Q: The target is a Knr4/Smi1-like domain-containing protein from Capnocytophaga.

Target sequence: MNTHFLKEIENKLNITFPESYKKLMSEFESFCVLEYREKEIDIRNINRLSSSIDTKSGLQEWQYLQQWTQDNTHKQPKPELVKRNDSSETLPRERVANGFLFADGSDGVRLYFDIQDNMSVWEYWLDEGSVGKIANSFDELLSKSEIVEQE

Starting minibinder sequence: SRELRRLVLEQLDIYRARRAAGDFARAYDKALDALGDLGRAILREAREGLLPRSVAFEMYRNFVERRNRGELDPEEMFQEWARRLDEAS

Folding the sequences together gives this model.
Amino acid sequence: MNTHFLKEIENKLNITFPESYKKLMSEFESFCVLEYREKEIDIRNINRLSSSIDTKSGLQEWQYLQQWTQDNTHKQPKPELVKRNDSSETLPRERVANGFLFADGSDGVRLYFDIQDNMSVWEYWLDEGSVGKIANSFDELLSKSEIVEQE
Amino acid sequence: SRELRRLVLEQLDIYRARRAAGDFARAYDKALDALGDLGRAILREAREGLLPRSVAFEMYRNFVERRNRGELDPEEMFQEWARRLDEAS
């Protein structure tokens, strides 16, 4: 059981991960693929989450939005904002940067928990520089998904 | 599976072109994204009976493990997947 890493993050950030997410993370070691509305979502395992993103930053993969938001400032109306793909509104860059990256989607999509929005499920688009809300909770995401591959 | 092999080789060509242009970090990041998409497509072909499940799982597990250990060479992975897909056809 690799729950020690998630507990460390809960303590560090003073948050609680959804119980359904923690349960799912205890149930696979290598890969877990969900099908959600005909799109596949690859839930990152603990080894991937805890891996360093590079040799310089000191950031782990779950923190990748810190880097992504910085790299995409030129795509935003203002450097302190991030555009949405589901409305004409924007979000504070810091809110997006503090997201917890937990899964890969298709076609350059990644999924994260928005900590400031009660761990709701959001996507970001690698090339578009935009974000959008996918589900109000991980429970909702799972309830509308099928696990199609797991090992 | 013939189409999937073609897509794998196409992504290898794109990776090589990006490397030749000198943008190594971007080439690597784009290759990882492509491998993820193609890997899930490999798993889908197995679910559809077009590829043995054990082969697809071994290919995807190997990718996941190499990526997680920082031991992934995208060129080698694309070449290995093209070979494995050819053998399975």

A: Every structure and outcome here is a computed prediction, not an experimental measurement.

Q: Does changing binder aspartate 29 to glutamate make binding tighter or looser?

A: Neither; predicted affinity roughly matches the parent sequence, which stays. Asp29, in helix 2, only grazes target Tyr64, and the longer glutamate finds no stable partner.

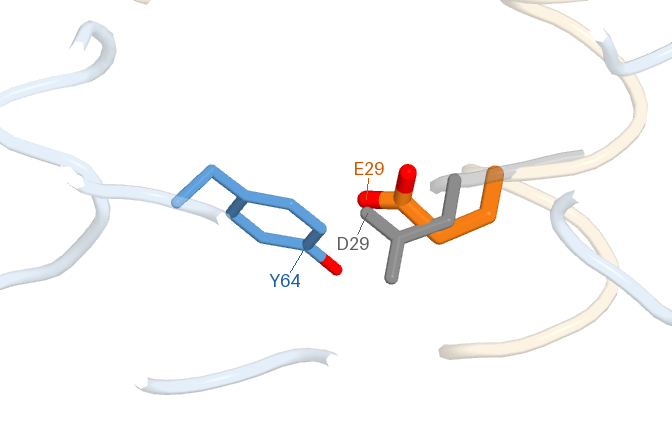
Aspartate 29 to glutamate near target Tyr64, with the old side chain gray, the new one orange and target residues blue. Dashes in these pictures mark polar contacts in a single prediction; a bond that most other predictions lack is treated as absent in the text.

Q: How would you rate tyrosine 60 to glutamate?

A: Very harmful, by prediction, and it is dropped. Tyr60, in helix 3, rests against target Phe31 and Asp42 and hydrogen-bonds to the latter. The variant cannot be placed reliably on the target, perhaps because it puts one carboxylate against another.

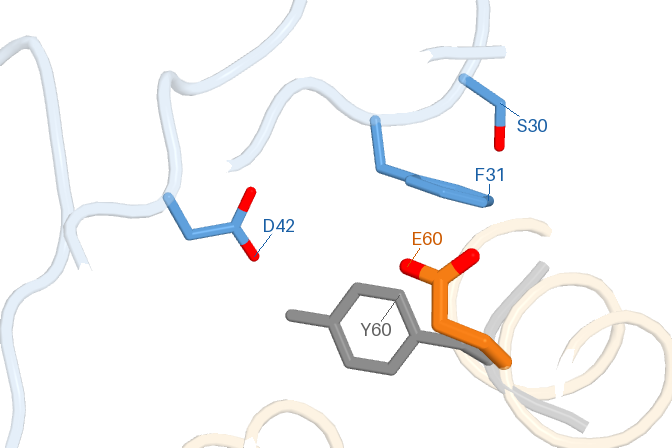
Tyrosine 60 to glutamate, overlaid on the parent's pose, with target Ser30, Phe31 and Asp42.

Q: After lysine 30 to alanine, how well does the binder bind?

A: About as well as before, in the model, so the parent stays. Alanine gives up a salt bridge from helix 2 to target Asp127, and binder Arg40 loses its packing against target Asp42. That bridge appears dispensable.

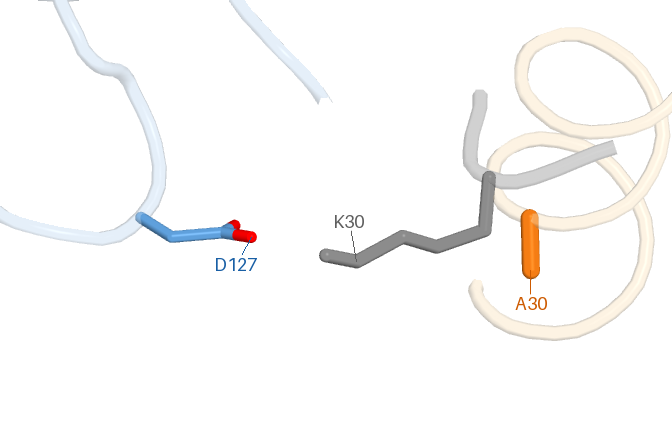
Lysine 30 to alanine beside target Asp127.

Q: Is binding preserved, improved or reduced by arginine 47 to glycine?

A: Greatly reduced, as predicted, and the variant is discarded. Arg47, in helix 2, forms salt bridges with target Glu40 and Glu149 and packs against Val148 and Glu149. Glycine hardly reaches Glu149, and binder hydrogen bonds to target Asp107 and Ser51 also go. Binder Arg53 pairs with Glu149 instead, apparently a poor substitute.

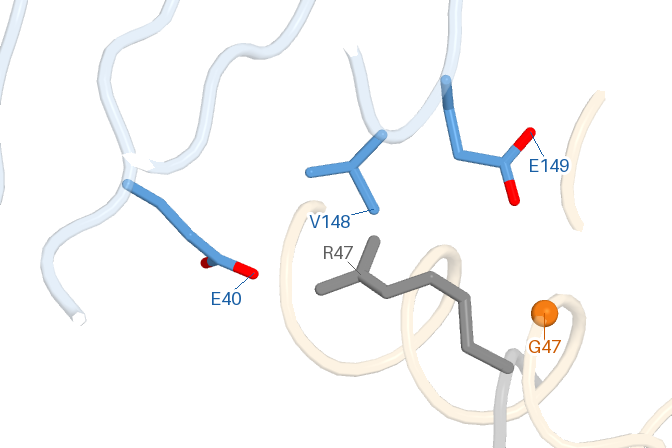
Arginine 47 to glycine with target Glu40, Val148 and Glu149.

Q: Is arginine 40 to isoleucine better, worse or the same?

A: Probably worse, though the prediction is uncertain; the parent stays. Isoleucine preserves this helix 2 position's packing against target Val33, Glu40 and Asp42, but loses the salt bridge to Asp42 and hydrogen bond to the Gly105 backbone. Binder Asp37 also releases target Asp107. Packing alone may not suffice.

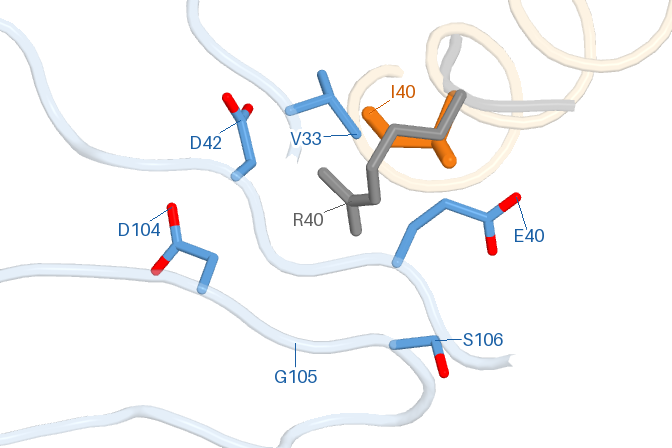
Arginine 40 to isoleucine with target Val33, Glu40, Asp42 and Gly105.

Q: Which way does binding move with arginine 47 to proline?

A: Sharply downward in the prediction, so it is not kept. Arginine's salt bridges and packing vanish, although binder Arg53 again reaches target Glu149. Proline may distort the helix, but as with glycine, losing the charged side chain could be explanation enough.

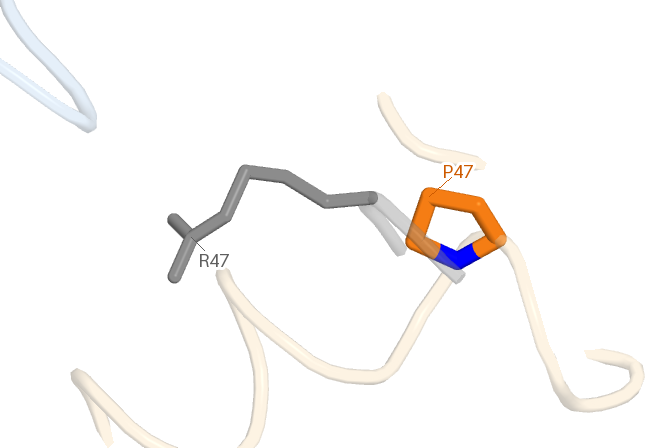
Arginine 47 to proline, with the old binder overlaid on the new pose and no target residue near enough to draw.

Q: Does asparagine 68 to aspartate give a tighter or looser binder?

A: Tighter, by prediction, and this becomes the parent sequence. Asn68, in helix 3, hydrogen-bonds to target Asn45, packs against Asn47 and Arg48, and makes a backbone hydrogen bond to Ser51. Aspartate shows only the Asn45 bond here, so the contacts do not explain the gain. Its negative charge might suit nearby target Arg48.

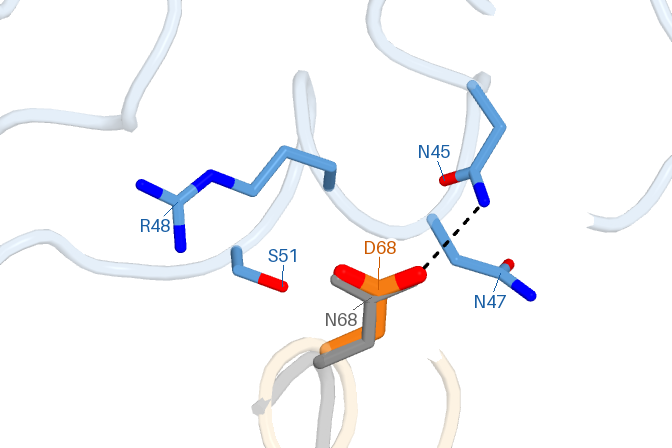
Asparagine 68 to aspartate with target Asn45, Asn47, Arg48 and Ser51.

Q: What is your rating of valine 64 to asparagine?

A: Most likely neutral in the model, leaving the parent unchanged. Val64, in helix 3, leans on target Ser30, whereas asparagine just brushes Ser30 and Phe31. Binder Leu43 gains packing against Phe31, which may compensate.

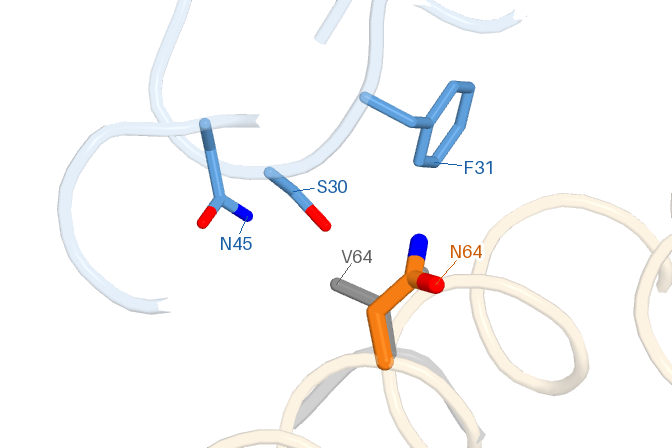
Valine 64 to asparagine with target Ser30, Phe31 and Asn45.

Q: How well does it bind after leucine 32 to phenylalanine?

A: Far less well, according to the prediction, and the replacement is dropped. Leu32, in helix 2, skims target Arg48; phenylalanine skims Arg48 and Arg110, while binder Arg40 stops packing against target Asp42. These small shifts hardly explain the loss, though the ring might disturb the binder's own packing.

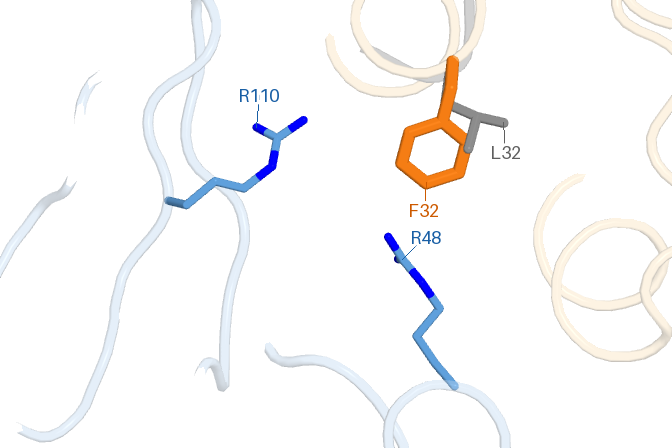
Leucine 32 to phenylalanine near target Arg48 and Arg110.

Q: Does aspartate 37 to valine preserve, improve or reduce binding?

A: It greatly reduces predicted binding and is set aside. Asp37, in helix 2, packs against target Ser106 and hydrogen-bonds to the Asp107 backbone, despite their like charges. Valine's side chain cannot hydrogen-bond and loses hold of this loop. At target Glu40, binder Arg40 gains a salt bridge while Arg44 loses packing.

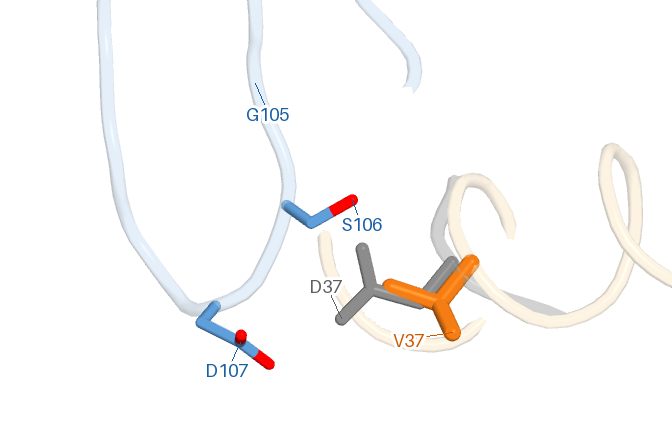
Aspartate 37 to valine with target Gly105, Ser106 and Asp107.

Q: Is valine 64 to aspartate better, worse or the same?

A: Worse, as modelled, so valine stays. Aspartate trades the packing against target Ser30 for a hydrogen bond to Asn45, which binder Asp68 then loses; binder Leu43 again gains target Phe31. Since uncharged asparagine is tolerated, competition between neighboring carboxylates may be the problem.

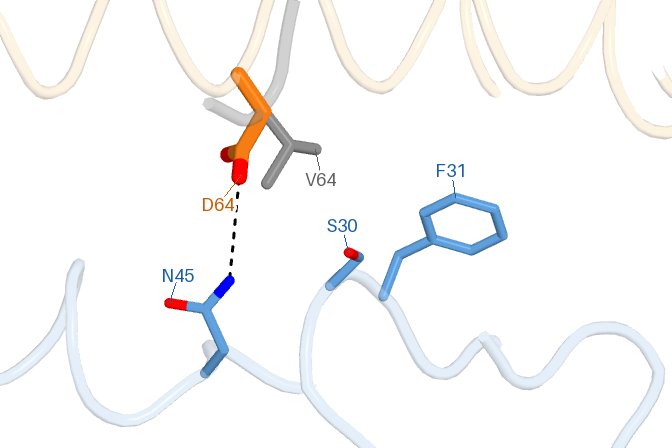
Valine 64 to aspartate with target Ser30, Phe31 and Asn45.

Q: In which direction does aspartate 37 to glutamine move binding?

A: Steeply downward, by prediction, and it is not adopted. Glutamine loses the target Ser106 packing and Asp107 backbone bond, and binder Arg44 again stops packing against target Glu40. Polarity alone seems insufficient.

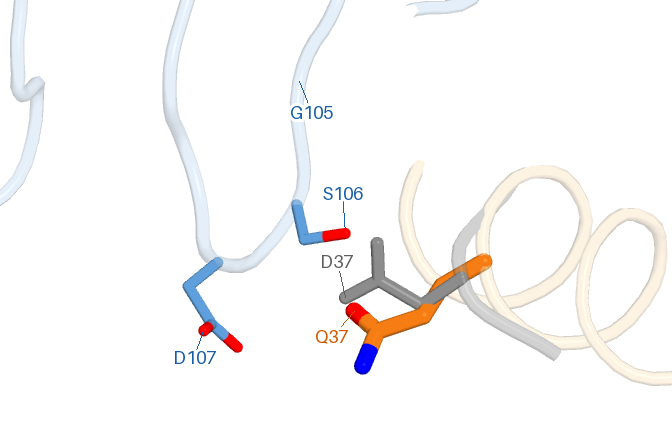
Aspartate 37 to glutamine with target Gly105, Ser106 and Asp107.

Q: Is binding tighter or looser with leucine 7 to glutamate?

A: Neither; computed affinity is about level, and the parent stays. This helix 1 position makes no lasting target contact with either side chain.

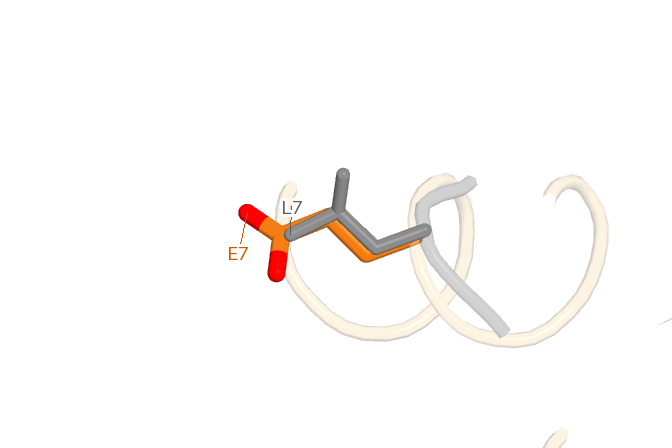
Leucine 7 to glutamate, with no target residue near enough to draw.

Q: How do you rate aspartate 37 to asparagine?

A: Harmful in the prediction, though less so than valine or glutamine, and aspartate stays. Asparagine only grazes target Ser106 and Asp107. Its similar shape may soften the loss, but a short carboxylate seems the best acceptor for that backbone hydrogen bond.

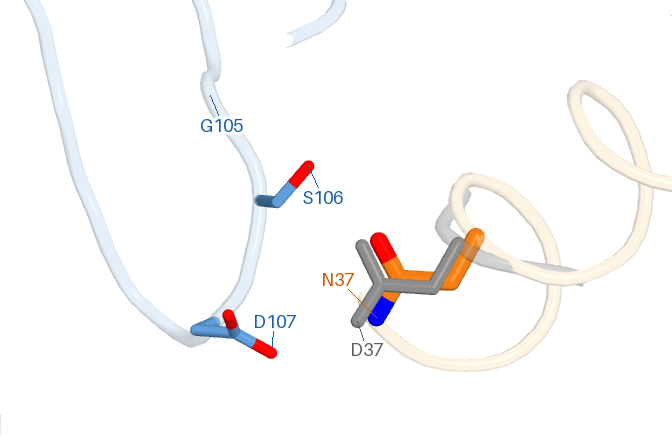
Aspartate 37 to asparagine with target Gly105, Ser106 and Asp107.

Q: After phenylalanine 57 to histidine, how well does it bind?

A: Better than before, in the model, and this becomes the parent sequence, carrying Asp68 along. Phe57, in helix 3, packs against target Phe31, Glu149 and Glu151. Histidine keeps the Phe31 contact and hydrogen-bonds to both glutamates, while binder Leu43 also meets Phe31. A polar ring plausibly suits this partly aromatic, partly acidic surface.

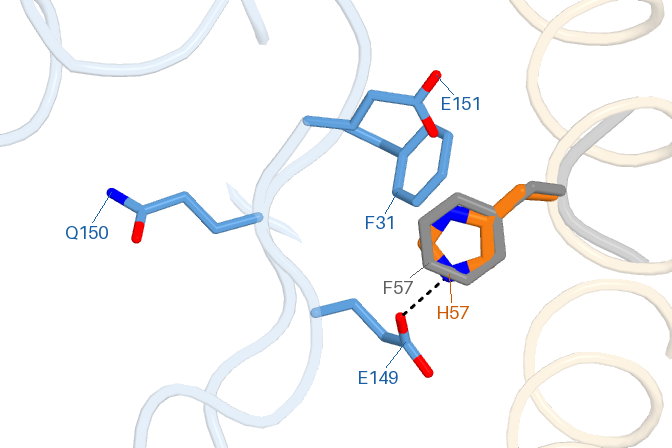
Phenylalanine 57 to histidine with target Phe31, Glu149 and Glu151.

Q: Is binding preserved, improved or reduced with tyrosine 60 to lysine?

A: Preserved, as predicted, so tyrosine stays. Lysine still lies against target Phe31 and replaces the hydrogen bond to Asp42 with a salt bridge; binder Arg40 regains its bond to the target Gly105 backbone. Given the glutamate result, complementing Asp42 seems to matter more than having a ring.

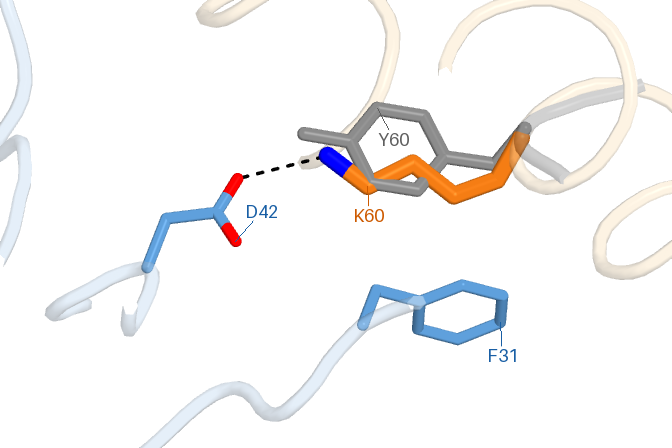
Tyrosine 60 to lysine with target Phe31 and Asp42.

Q: Is lysine 30 to glutamate better, worse or the same?

A: About the same computationally, and the parent stays. The salt bridge to target Asp127 goes, as does binder Arg40's packing against target Val33. Even charge reversal is tolerated, again suggesting that this bridge contributes little.

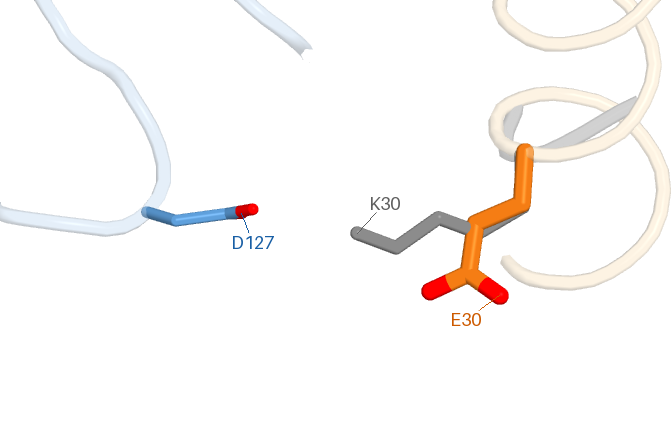
Lysine 30 to glutamate beside target Asp127.

Q: Where does binding go with leucine 43 to arginine?

A: Far downward in the prediction, so leucine stays. Leu43, in helix 2, packs against target Phe31 and Glu149. Arginine keeps Glu149 and forms salt bridges with Glu40 and Asp42, but leaves Phe31. Binder Arg44 loses its bridge to target Glu40, and binder Arg40 loses packing against Val33 and Asp42, though it bonds to the Gly105 backbone. The new arginine seems to crowd out its neighbors.

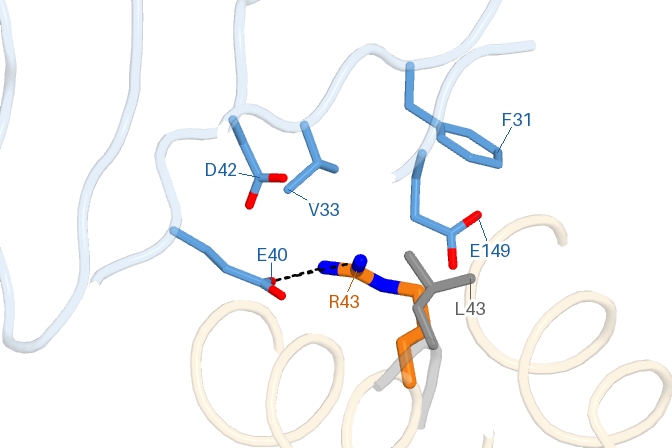
Leucine 43 to arginine with target Phe31, Val33, Glu40, Asp42 and Glu149.

Q: Does arginine 47 to glutamine bind more tightly or more loosely?

A: Much more loosely, by prediction, and it is dropped. Glutamine packs against target Val148 and hydrogen-bonds to its backbone, but loses the salt bridges to Glu40 and Glu149. Binder Arg40 and Arg44 gain bridges to target Glu40 and Glu35, and His57 gains packing against Glu149, while Asp68 loses it against Asn47. As with glycine and proline, the missing positive charge is a likely cause.

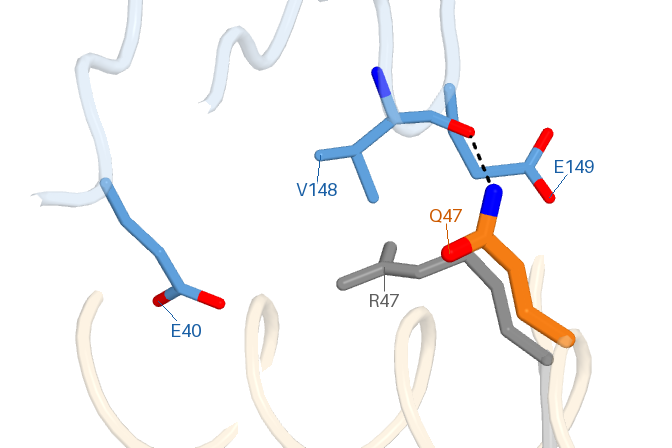
Arginine 47 to glutamine with target Glu40, Val148 and Glu149.

Q: Which design is best overall?

A: The one combining asparagine 68 to aspartate with phenylalanine 57 to histidine. It is predicted to bind far better than the start, with a confidently modelled interface in which binder Asp68 also shows the contacts asparagine makes with target Asn47, Arg48 and Ser51.

Final sequence: SRELRRLVLEQLDIYRARRAAGDFARAYDKALDALGDLGRAILREAREGLLPRSVAHEMYRNFVERRDRGELDPEEMFQEWARRLDEAS

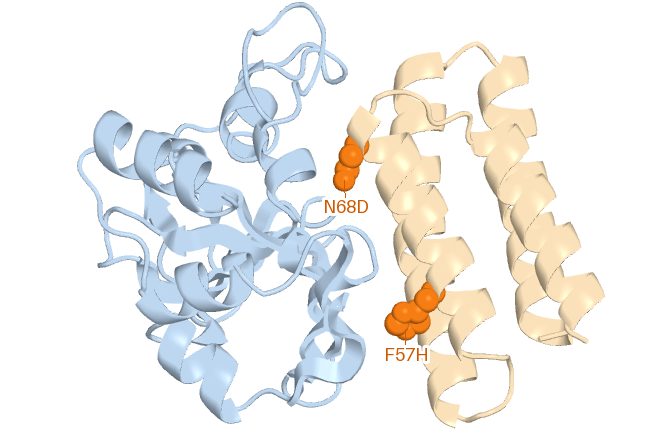
The final complex, with the target pale blue, the binder pale orange and the side chains that differ from the start as orange spheres.

Q: What does this target want from a binder?

A: The predictions favor two helices matched to a largely acidic surface around target Phe31. On binder helix 2, they favor arginine at 47 for target Glu40 and Glu149, probably arginine at 40 for Asp42, aspartate at 37 for the Asp107 backbone, and leucine at 43 against Phe31.

On helix 3, they favor histidine at 57 between target Phe31, Glu149 and Glu151, tyrosine or lysine at 60 for Phe31 and Asp42, and aspartate at 68 by Asn45. Binder positions 7, 29 and 30 tolerate the replacements tried.

They disfavor acidic side chains at binder positions 60 and 64, phenylalanine at 32, an extra arginine at 43, and giving up Asp37 or Arg47. New salt bridges appear to be no gain when they displace existing contacts.